Q: What surface does the binder cover on its target, a bacteriocin immunity protein from Ligilactobacillus?

A: A helical face where leucines and tyrosines lie between aspartates on one side and lysines on the other. The binder meets it mainly with its first and fourth helices. All structures and changes in binding here are computed, not measured.

Q: Here is the target: MTEEQEKLLDISIELGELANQADLYADLLDAYIMDLRRGEPTAQAYLIKLLPKLRDALSSHSKDLYKLSDTVCPED

And the starting binder, our first parent sequence: SKDEDLEIFGKLLYEVLVRRGNSEEVASALVEDAVDFLSEALEEVPDPELSEEEIERYAKELAKIADRYSDEVSEEDRAVVVDLFKLMAQ

Backbone model:
């Protein structure tokens, strides 16, 4: 395996991990929506505790994607 | 509180696992194991905030716990245990 092929493999693995994390975030939002529809008393706790963490996770996710974009094409 | 955070973690983990198609029995067993570990581990921490070292260490233990279910739960679904923990520990 060439050095270029190893670099692309590493990027592919990290992209897969980022995709899995995005799937989790969507699942958590889905769980929150369904709890609201069912009138579950914990739905407000999701909003107060979870949403700021999801906001920060999405911000970090965006930064990770920009770093990967630079890794693929490191033009200055 | 730690007790409220653990309750939310367990509930969310269970709901995600079941929504992804895992049986309620398997999801319940995995959630119980993960919550029992975290409950014991967090009793030894006087500060409500975990250090990055503690987060990584507990994540590795949670990964081992999830691996007990490799015959029943897909790799992607087992990763939820670790990823949800890290999200909520931030």
């Amino acid at each position: 395996m060439t050095e270029e092929q190893e670099k692309l493999l590493d990027i592919s693995i990290e992209l897969g991990e980022l995709a899995n994390q995005a799937d989790l975030y969507a699942d958590l939002l889905d769980a929150y929506i369904m709890d609201l529809r069912r009138g579950e008393p914990t739905a407000q706790a999701y909003l107060i505790k979870l949403l700021p963490k999801l906001r920060d996770a999405l911000s970090s996710h965006s930064k990770d994607l920009y770093k990967l974009s630079d890794t693929v094409c490191p033009e200055d | 509180s730690k007790d409220e955070d653990l309750e939310i973690f367990g509930k969310l983990l269970y709901e995600v696992l079941v929504r992804r198609g895992n049986s309620e029995e398997v999801a319940s067993a995995l959630v119980e194991d993960a919550v029992d570990f975290l409950s014991e581990a967090l009793e030894e921490v006087p500060d409500p905030e975990l250090s990055e070292e503690e987060i990584e260490r507990y994540a590795k233990e949670l990964a081992k716990i999830a691996d007990r279910y490799s015959d029943e739960v897909s790799e992607e679904d087992r990763a939820v245990v670790v990823d949800l923990f890290k999200l909520m520990a931030q």

Is mutating the binder's aspartate 5 to leucine, valine 16 to alanine, arginine 20 to tyrosine and glutamate 76 to isoleucine deleterious to binding?

A: Yes, severely, by prediction. The variant has no reliable pose. It gives up salt bridges from Asp5 to target Lys49 and from Arg20 to target Asp27, which may explain the loss.

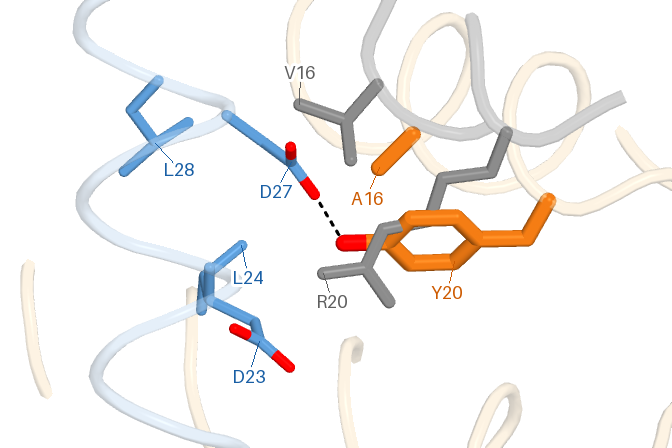
Arginine 20 to tyrosine and valine 16 to alanine near target Leu24 and Asp27, with old side chains gray, new ones orange and target residues blue. Dashes in these pictures mark polar contacts in a single prediction; some don't hold up in repeat predictions, and the text doesn't count them.

Q: What are arginine 19 to tryptophan and arginine 20 to asparagine likely to do?

A: Likely diminish binding sharply. No convincing complex forms. Both arginines face acidic target residues, Asp30 and Asp27, so removing both charges plausibly costs attraction.

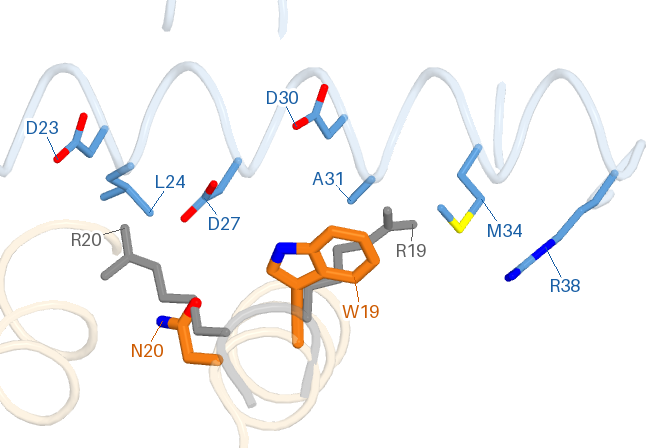
Arginine 19 to tryptophan and arginine 20 to asparagine near target Asp27 and Asp30.

Q: Would lysine 11 to glutamate, arginine 19 to tyrosine and leucine 87 to tyrosine leave it binding any differently from the parent sequence?

A: Yes, far more weakly in the model, with no settled pose. Glutamate puts like charge where Lys11 pairs with target Asp35, and tyrosine may crowd Leu87's place against target Lys53 and Leu54.

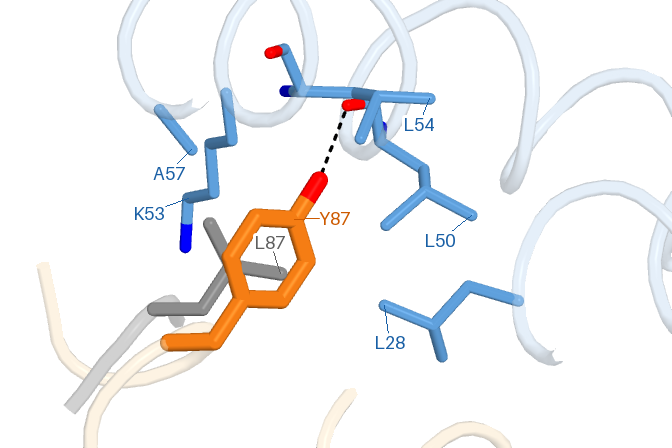
Leucine 87 to tyrosine beside target Lys53 and Leu54.

Q: Are glutamate 4 to phenylalanine, glutamate 15 to aspartate, glutamate 76 to glutamine and leucine 87 to methionine deleterious?

A: No, they are predicted to be advantageous, and this becomes the parent sequence. Met87 reaches target Tyr25, Leu28, Leu50, Leu54 and Ala57, and Gln76 hydrogen-bonds to target Asn20. The shorter Asp15 may ease repulsion from target Asp35, while Phe4 gives up a salt bridge to target Lys49. No single mutation can take the credit.

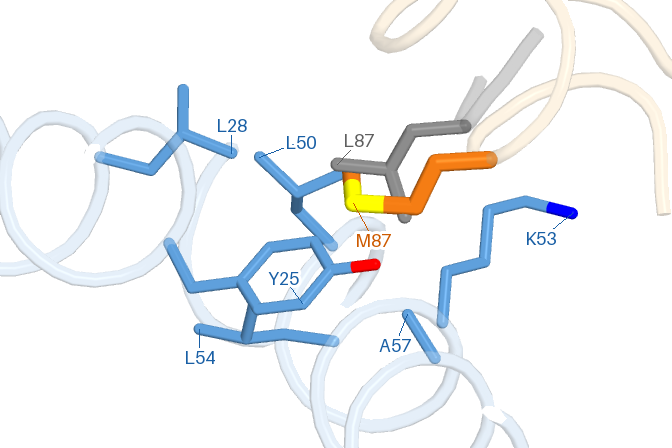
Leucine 87 to methionine among target Tyr25, Leu28, Leu50 and Leu54.

Q: What's arginine 19 to methionine likely to do?

A: Likely nothing, so the parent sequence stays. Methionine loses the salt bridge to target Asp30 but lies along target Asp27, Asp30 and Ala31, suggesting that packing can substitute for charge here.

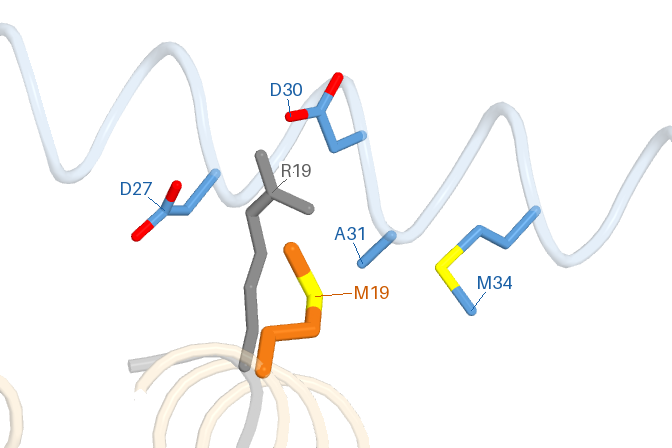
Arginine 19 to methionine near target Asp27, Asp30 and Ala31.

Q: Would glutamine 76 to glutamate, leucine 84 to methionine and methionine 87 to threonine change binding?

A: Yes, it is predicted to be much weaker, without a dependable pose. Small, polar threonine probably cannot fill Met87's hydrophobic site, and Leu84's fit against target Leu28 may also suffer.

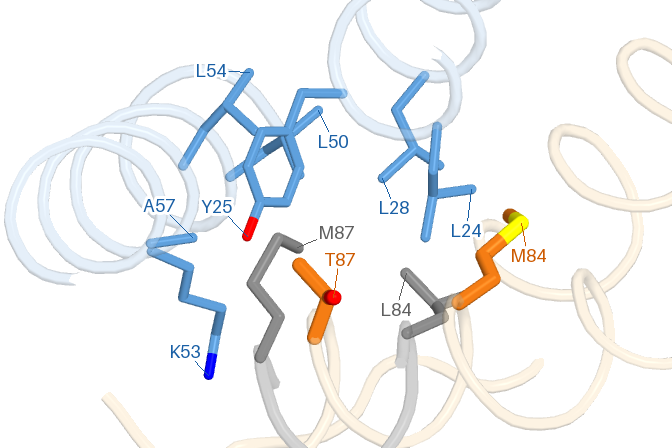
Methionine 87 to threonine and leucine 84 to methionine near target Leu28 and Leu54.

Q: Are aspartate 5 to arginine, arginine 19 to phenylalanine, arginine 20 to lysine and glutamine 76 to tyrosine deleterious?

A: Yes, strongly so in the prediction, which finds no clear placement. Arg5 could repel target Lys49, and lysine may not reproduce Arg20's bonds to target Asn20 and Asp27.

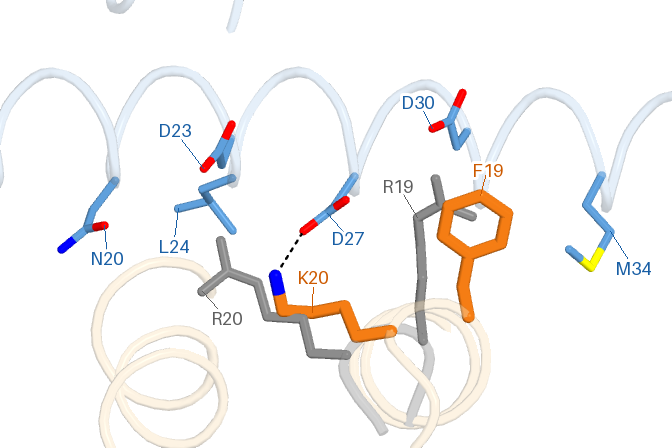
Arginine 19 to phenylalanine and arginine 20 to lysine near target Asn20, Asp27 and Asp30.

Q: What are leucine 12 to histidine and arginine 19 to serine likely to do?

A: Likely nothing, and neither is kept. His12 retains leucine's contacts with target Leu28 and Leu50, adding target Tyr46 and a hydrogen bond to target Tyr32. That may offset Ser19 losing the bridge to target Asp30.

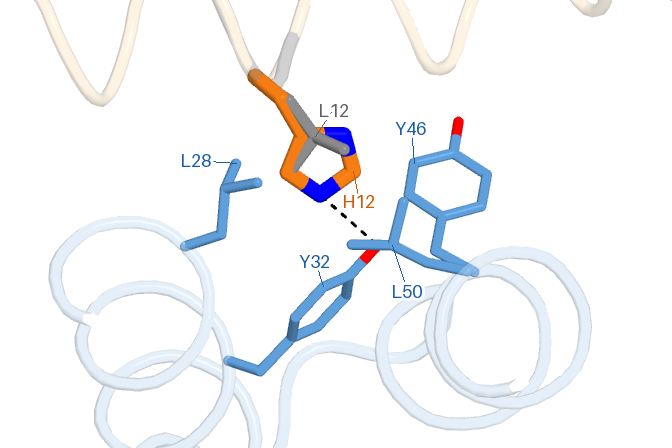
Leucine 12 to histidine among target Leu28, Tyr32, Tyr46 and Leu50.

Q: Would aspartate 5 to leucine and lysine 11 to threonine make a difference?

A: Yes, the modelled binding is far weaker and the pose uncertain. Neither replacement can keep the salt bridges to target Lys49 and Asp35, and threonine may be too short to rest on target Tyr46.

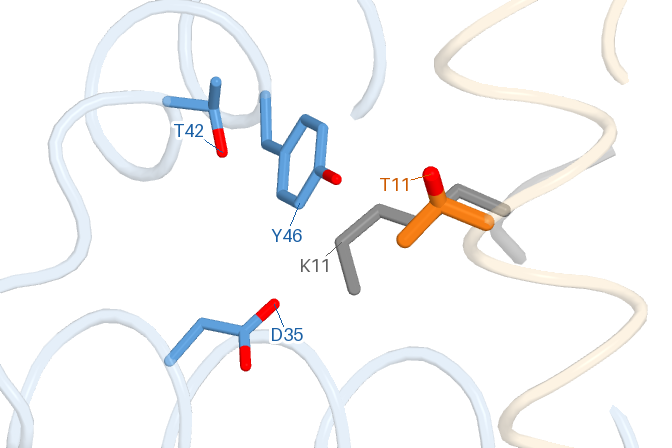
Lysine 11 to threonine near target Asp35 and Tyr46.

Q: Are lysine 11 to valine, arginine 20 to tyrosine, glutamine 76 to histidine and methionine 87 to aspartate deleterious?

A: Yes, a large loss is predicted, with no credible complex. Two salt bridges go, and Asp87 would put a charge among the target's leucines, where shedding water is costly.

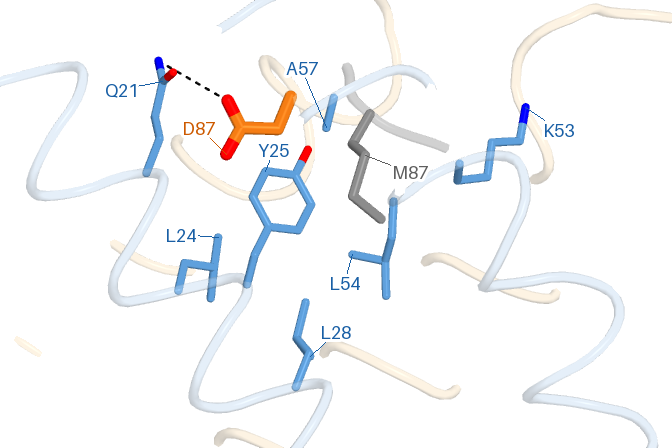
Methionine 87 to aspartate near target Tyr25, Leu28 and Leu54.

Q: What's arginine 19 to isoleucine likely to do?

A: Likely diminish binding. Isoleucine touches target Asp30, Ala31 and Met34, but the salt bridge goes, and Met87 slips off target Leu54. Since methionine is tolerated at 19, the branched shape may matter more than the lost charge.

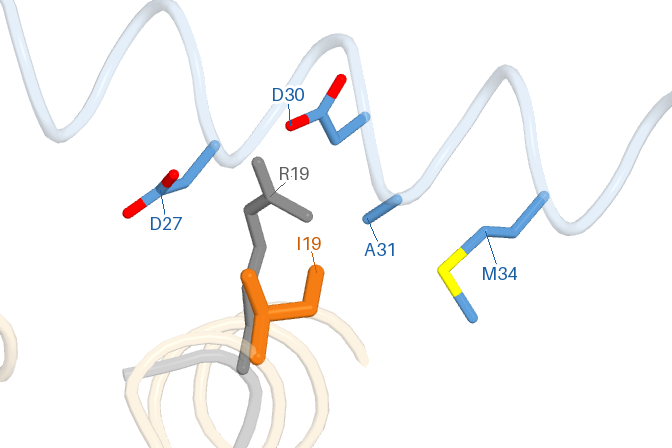
Arginine 19 to isoleucine near target Asp30, Ala31 and Met34.

Q: Would arginine 19 to tyrosine and glutamine 76 to serine alter binding?

A: Essentially no, as modelled, so the parent sequence stands. Tyr19 replaces the salt bridge to target Asp30 with a hydrogen bond, while Ser76 only grazes target Asn20. Lys11 loses its bridge to target Asp35, so that pairing looks dispensable.

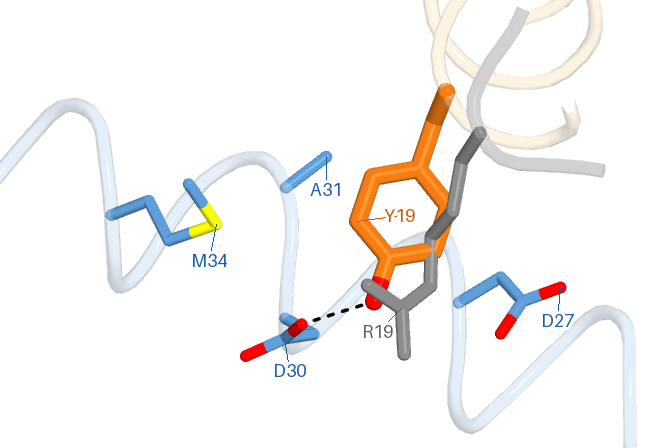
Arginine 19 to tyrosine near target Asp27, Asp30 and Ala31.

Q: Are isoleucine 8 to leucine and arginine 19 to leucine deleterious?

A: No, they are predicted to be neutral and are not carried forward. Leu8 meets target Tyr46 and Lys49 as isoleucine does, and Leu19 lies against target Asp27 and Asp30 without the salt bridge.

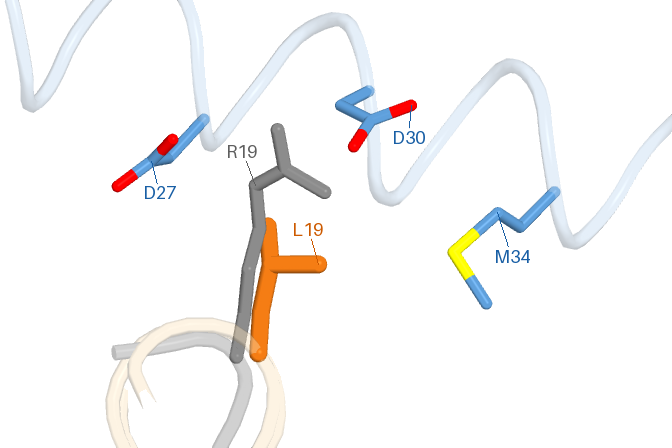
Arginine 19 to leucine near target Asp27 and Asp30.

Q: What's methionine 87 to leucine likely to do?

A: Likely enhance binding, and this becomes the parent sequence. Leucine touches target Lys53 and Leu54, a narrower patch than methionine's, so contacts don't explain the gain. The earlier four-mutation improvement probably came from its other changes.

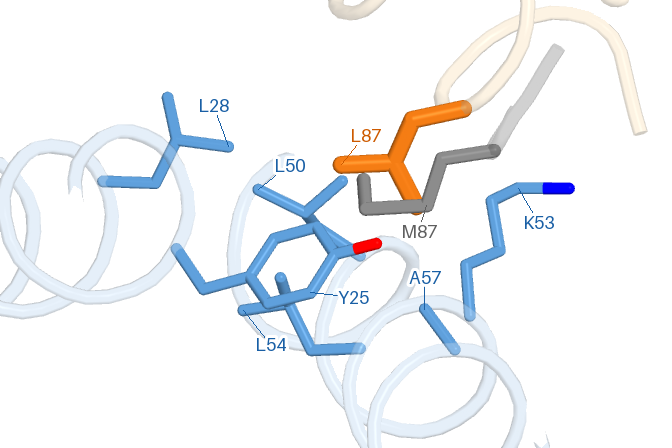
Methionine 87 to leucine beside target Lys53 and Leu54.

Q: Would isoleucine 8 to phenylalanine and glutamine 76 to glutamate change binding?

A: Yes, it is expected to be stronger, and both are kept. Phe8 stays on target Tyr46 and adds target Ala45, while Glu76 gives up the hydrogen bond to target Asn20. The ring's broader surface may help, though its effect is not isolated.

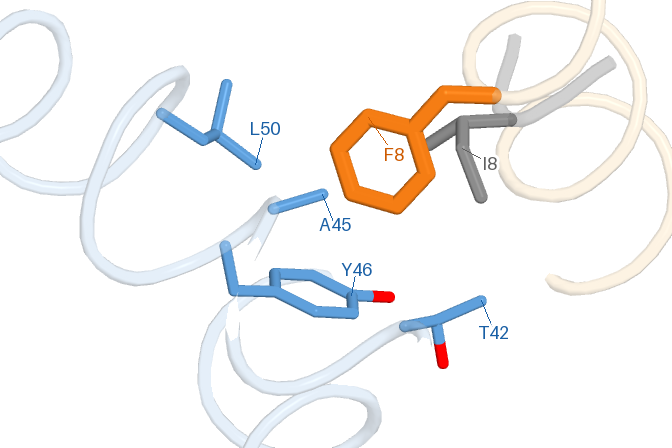
Isoleucine 8 to phenylalanine against target Ala45 and Tyr46.

Q: Is phenylalanine 4 to glutamate deleterious?

A: Yes, markedly, by prediction. Phe4 has no lasting target contact and Glu4 merely brushes target Lys49, so direct contacts don't explain it. Binder residues 5, 8 and 11 each lose a contact, hinting that Phe4 helps position the first helix.

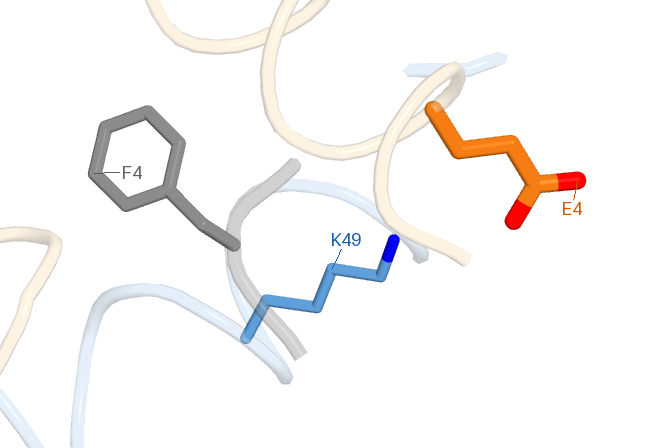
Phenylalanine 4 to glutamate near target Lys49, with the old binder laid onto the new pose.

Q: What are leucine 12 to methionine, glutamate 43 to alanine and aspartate 77 to threonine likely to do?

A: Likely enhance binding, giving a new parent sequence. Met12 keeps target Leu28 and trades target Tyr46 and Leu50 for Tyr32. Phe8 now reaches target Leu50, and Asp15 hydrogen-bonds to target Tyr32. Ala43 and Thr77 make no steady target contact, but could contribute indirectly.

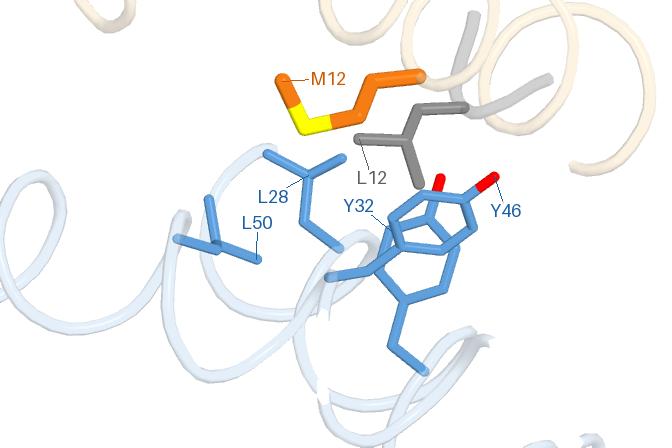
Leucine 12 to methionine among target Leu28, Tyr32, Tyr46 and Leu50.

Q: Would aspartate 5 to asparagine, phenylalanine 8 to methionine and leucine 87 to glutamate change binding?

A: Yes, it is predicted to be far weaker, with no trustworthy pose. The variant removes the charge paired with target Lys49 and the ring against target Tyr46, and brings an acid toward target Tyr25 and Leu54. Any of these could hurt.

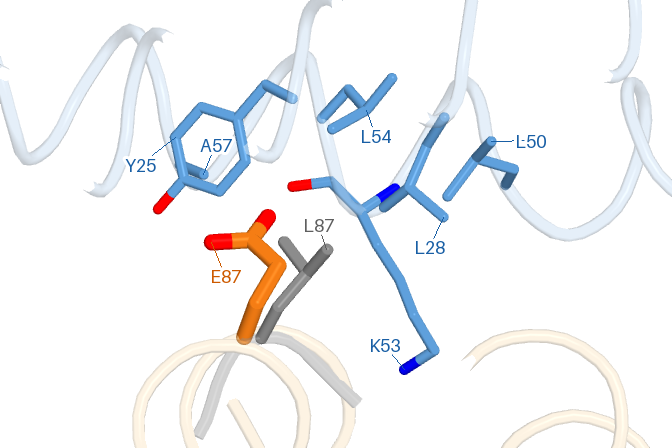
Leucine 87 to glutamate near target Tyr25, Lys53 and Leu54, with the variant laid onto the earlier design's pose.

Q: Which design is best overall?

A: The one carrying Phe4, Phe8, Met12, Asp15, Ala43 and Thr77. It is predicted to bind far better than the start, through a confidently modelled interface.

Its sequence is: SKDFDLEFFGKMLYDVLVRRGNSEEVASALVEDAVDFLSEALAEVPDPELSEEEIERYAKELAKIADRYSDEVSEETRAVVVDLFKLMAQ

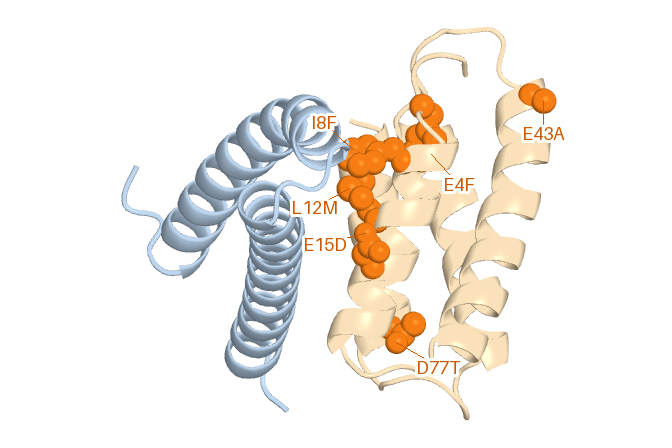
The final complex, with the target pale blue, the binder pale orange and side chains that differ from the start as orange spheres.

Q: What does this target want from a binder?

A: The predictions favor a hydrophobic center: binder Phe8, Met12, Val16, Leu84 and Leu87 covering target Leu24, Tyr25, Leu28, Tyr32, Tyr46, Leu50 and Leu54. Leucine beats methionine at 87, and phenylalanine beats glutamate at 4 despite making no steady contact.

Around that center, they favor binder Asp5 facing target Lys49, Arg20 facing target Asp27, and Lys11 lying on target Tyr46. Variants replacing any of these, or putting a polar or charged residue at 87, all fare badly, though always with other mutations present. Binder position 19 is more forgiving, but isoleucine there is best avoided.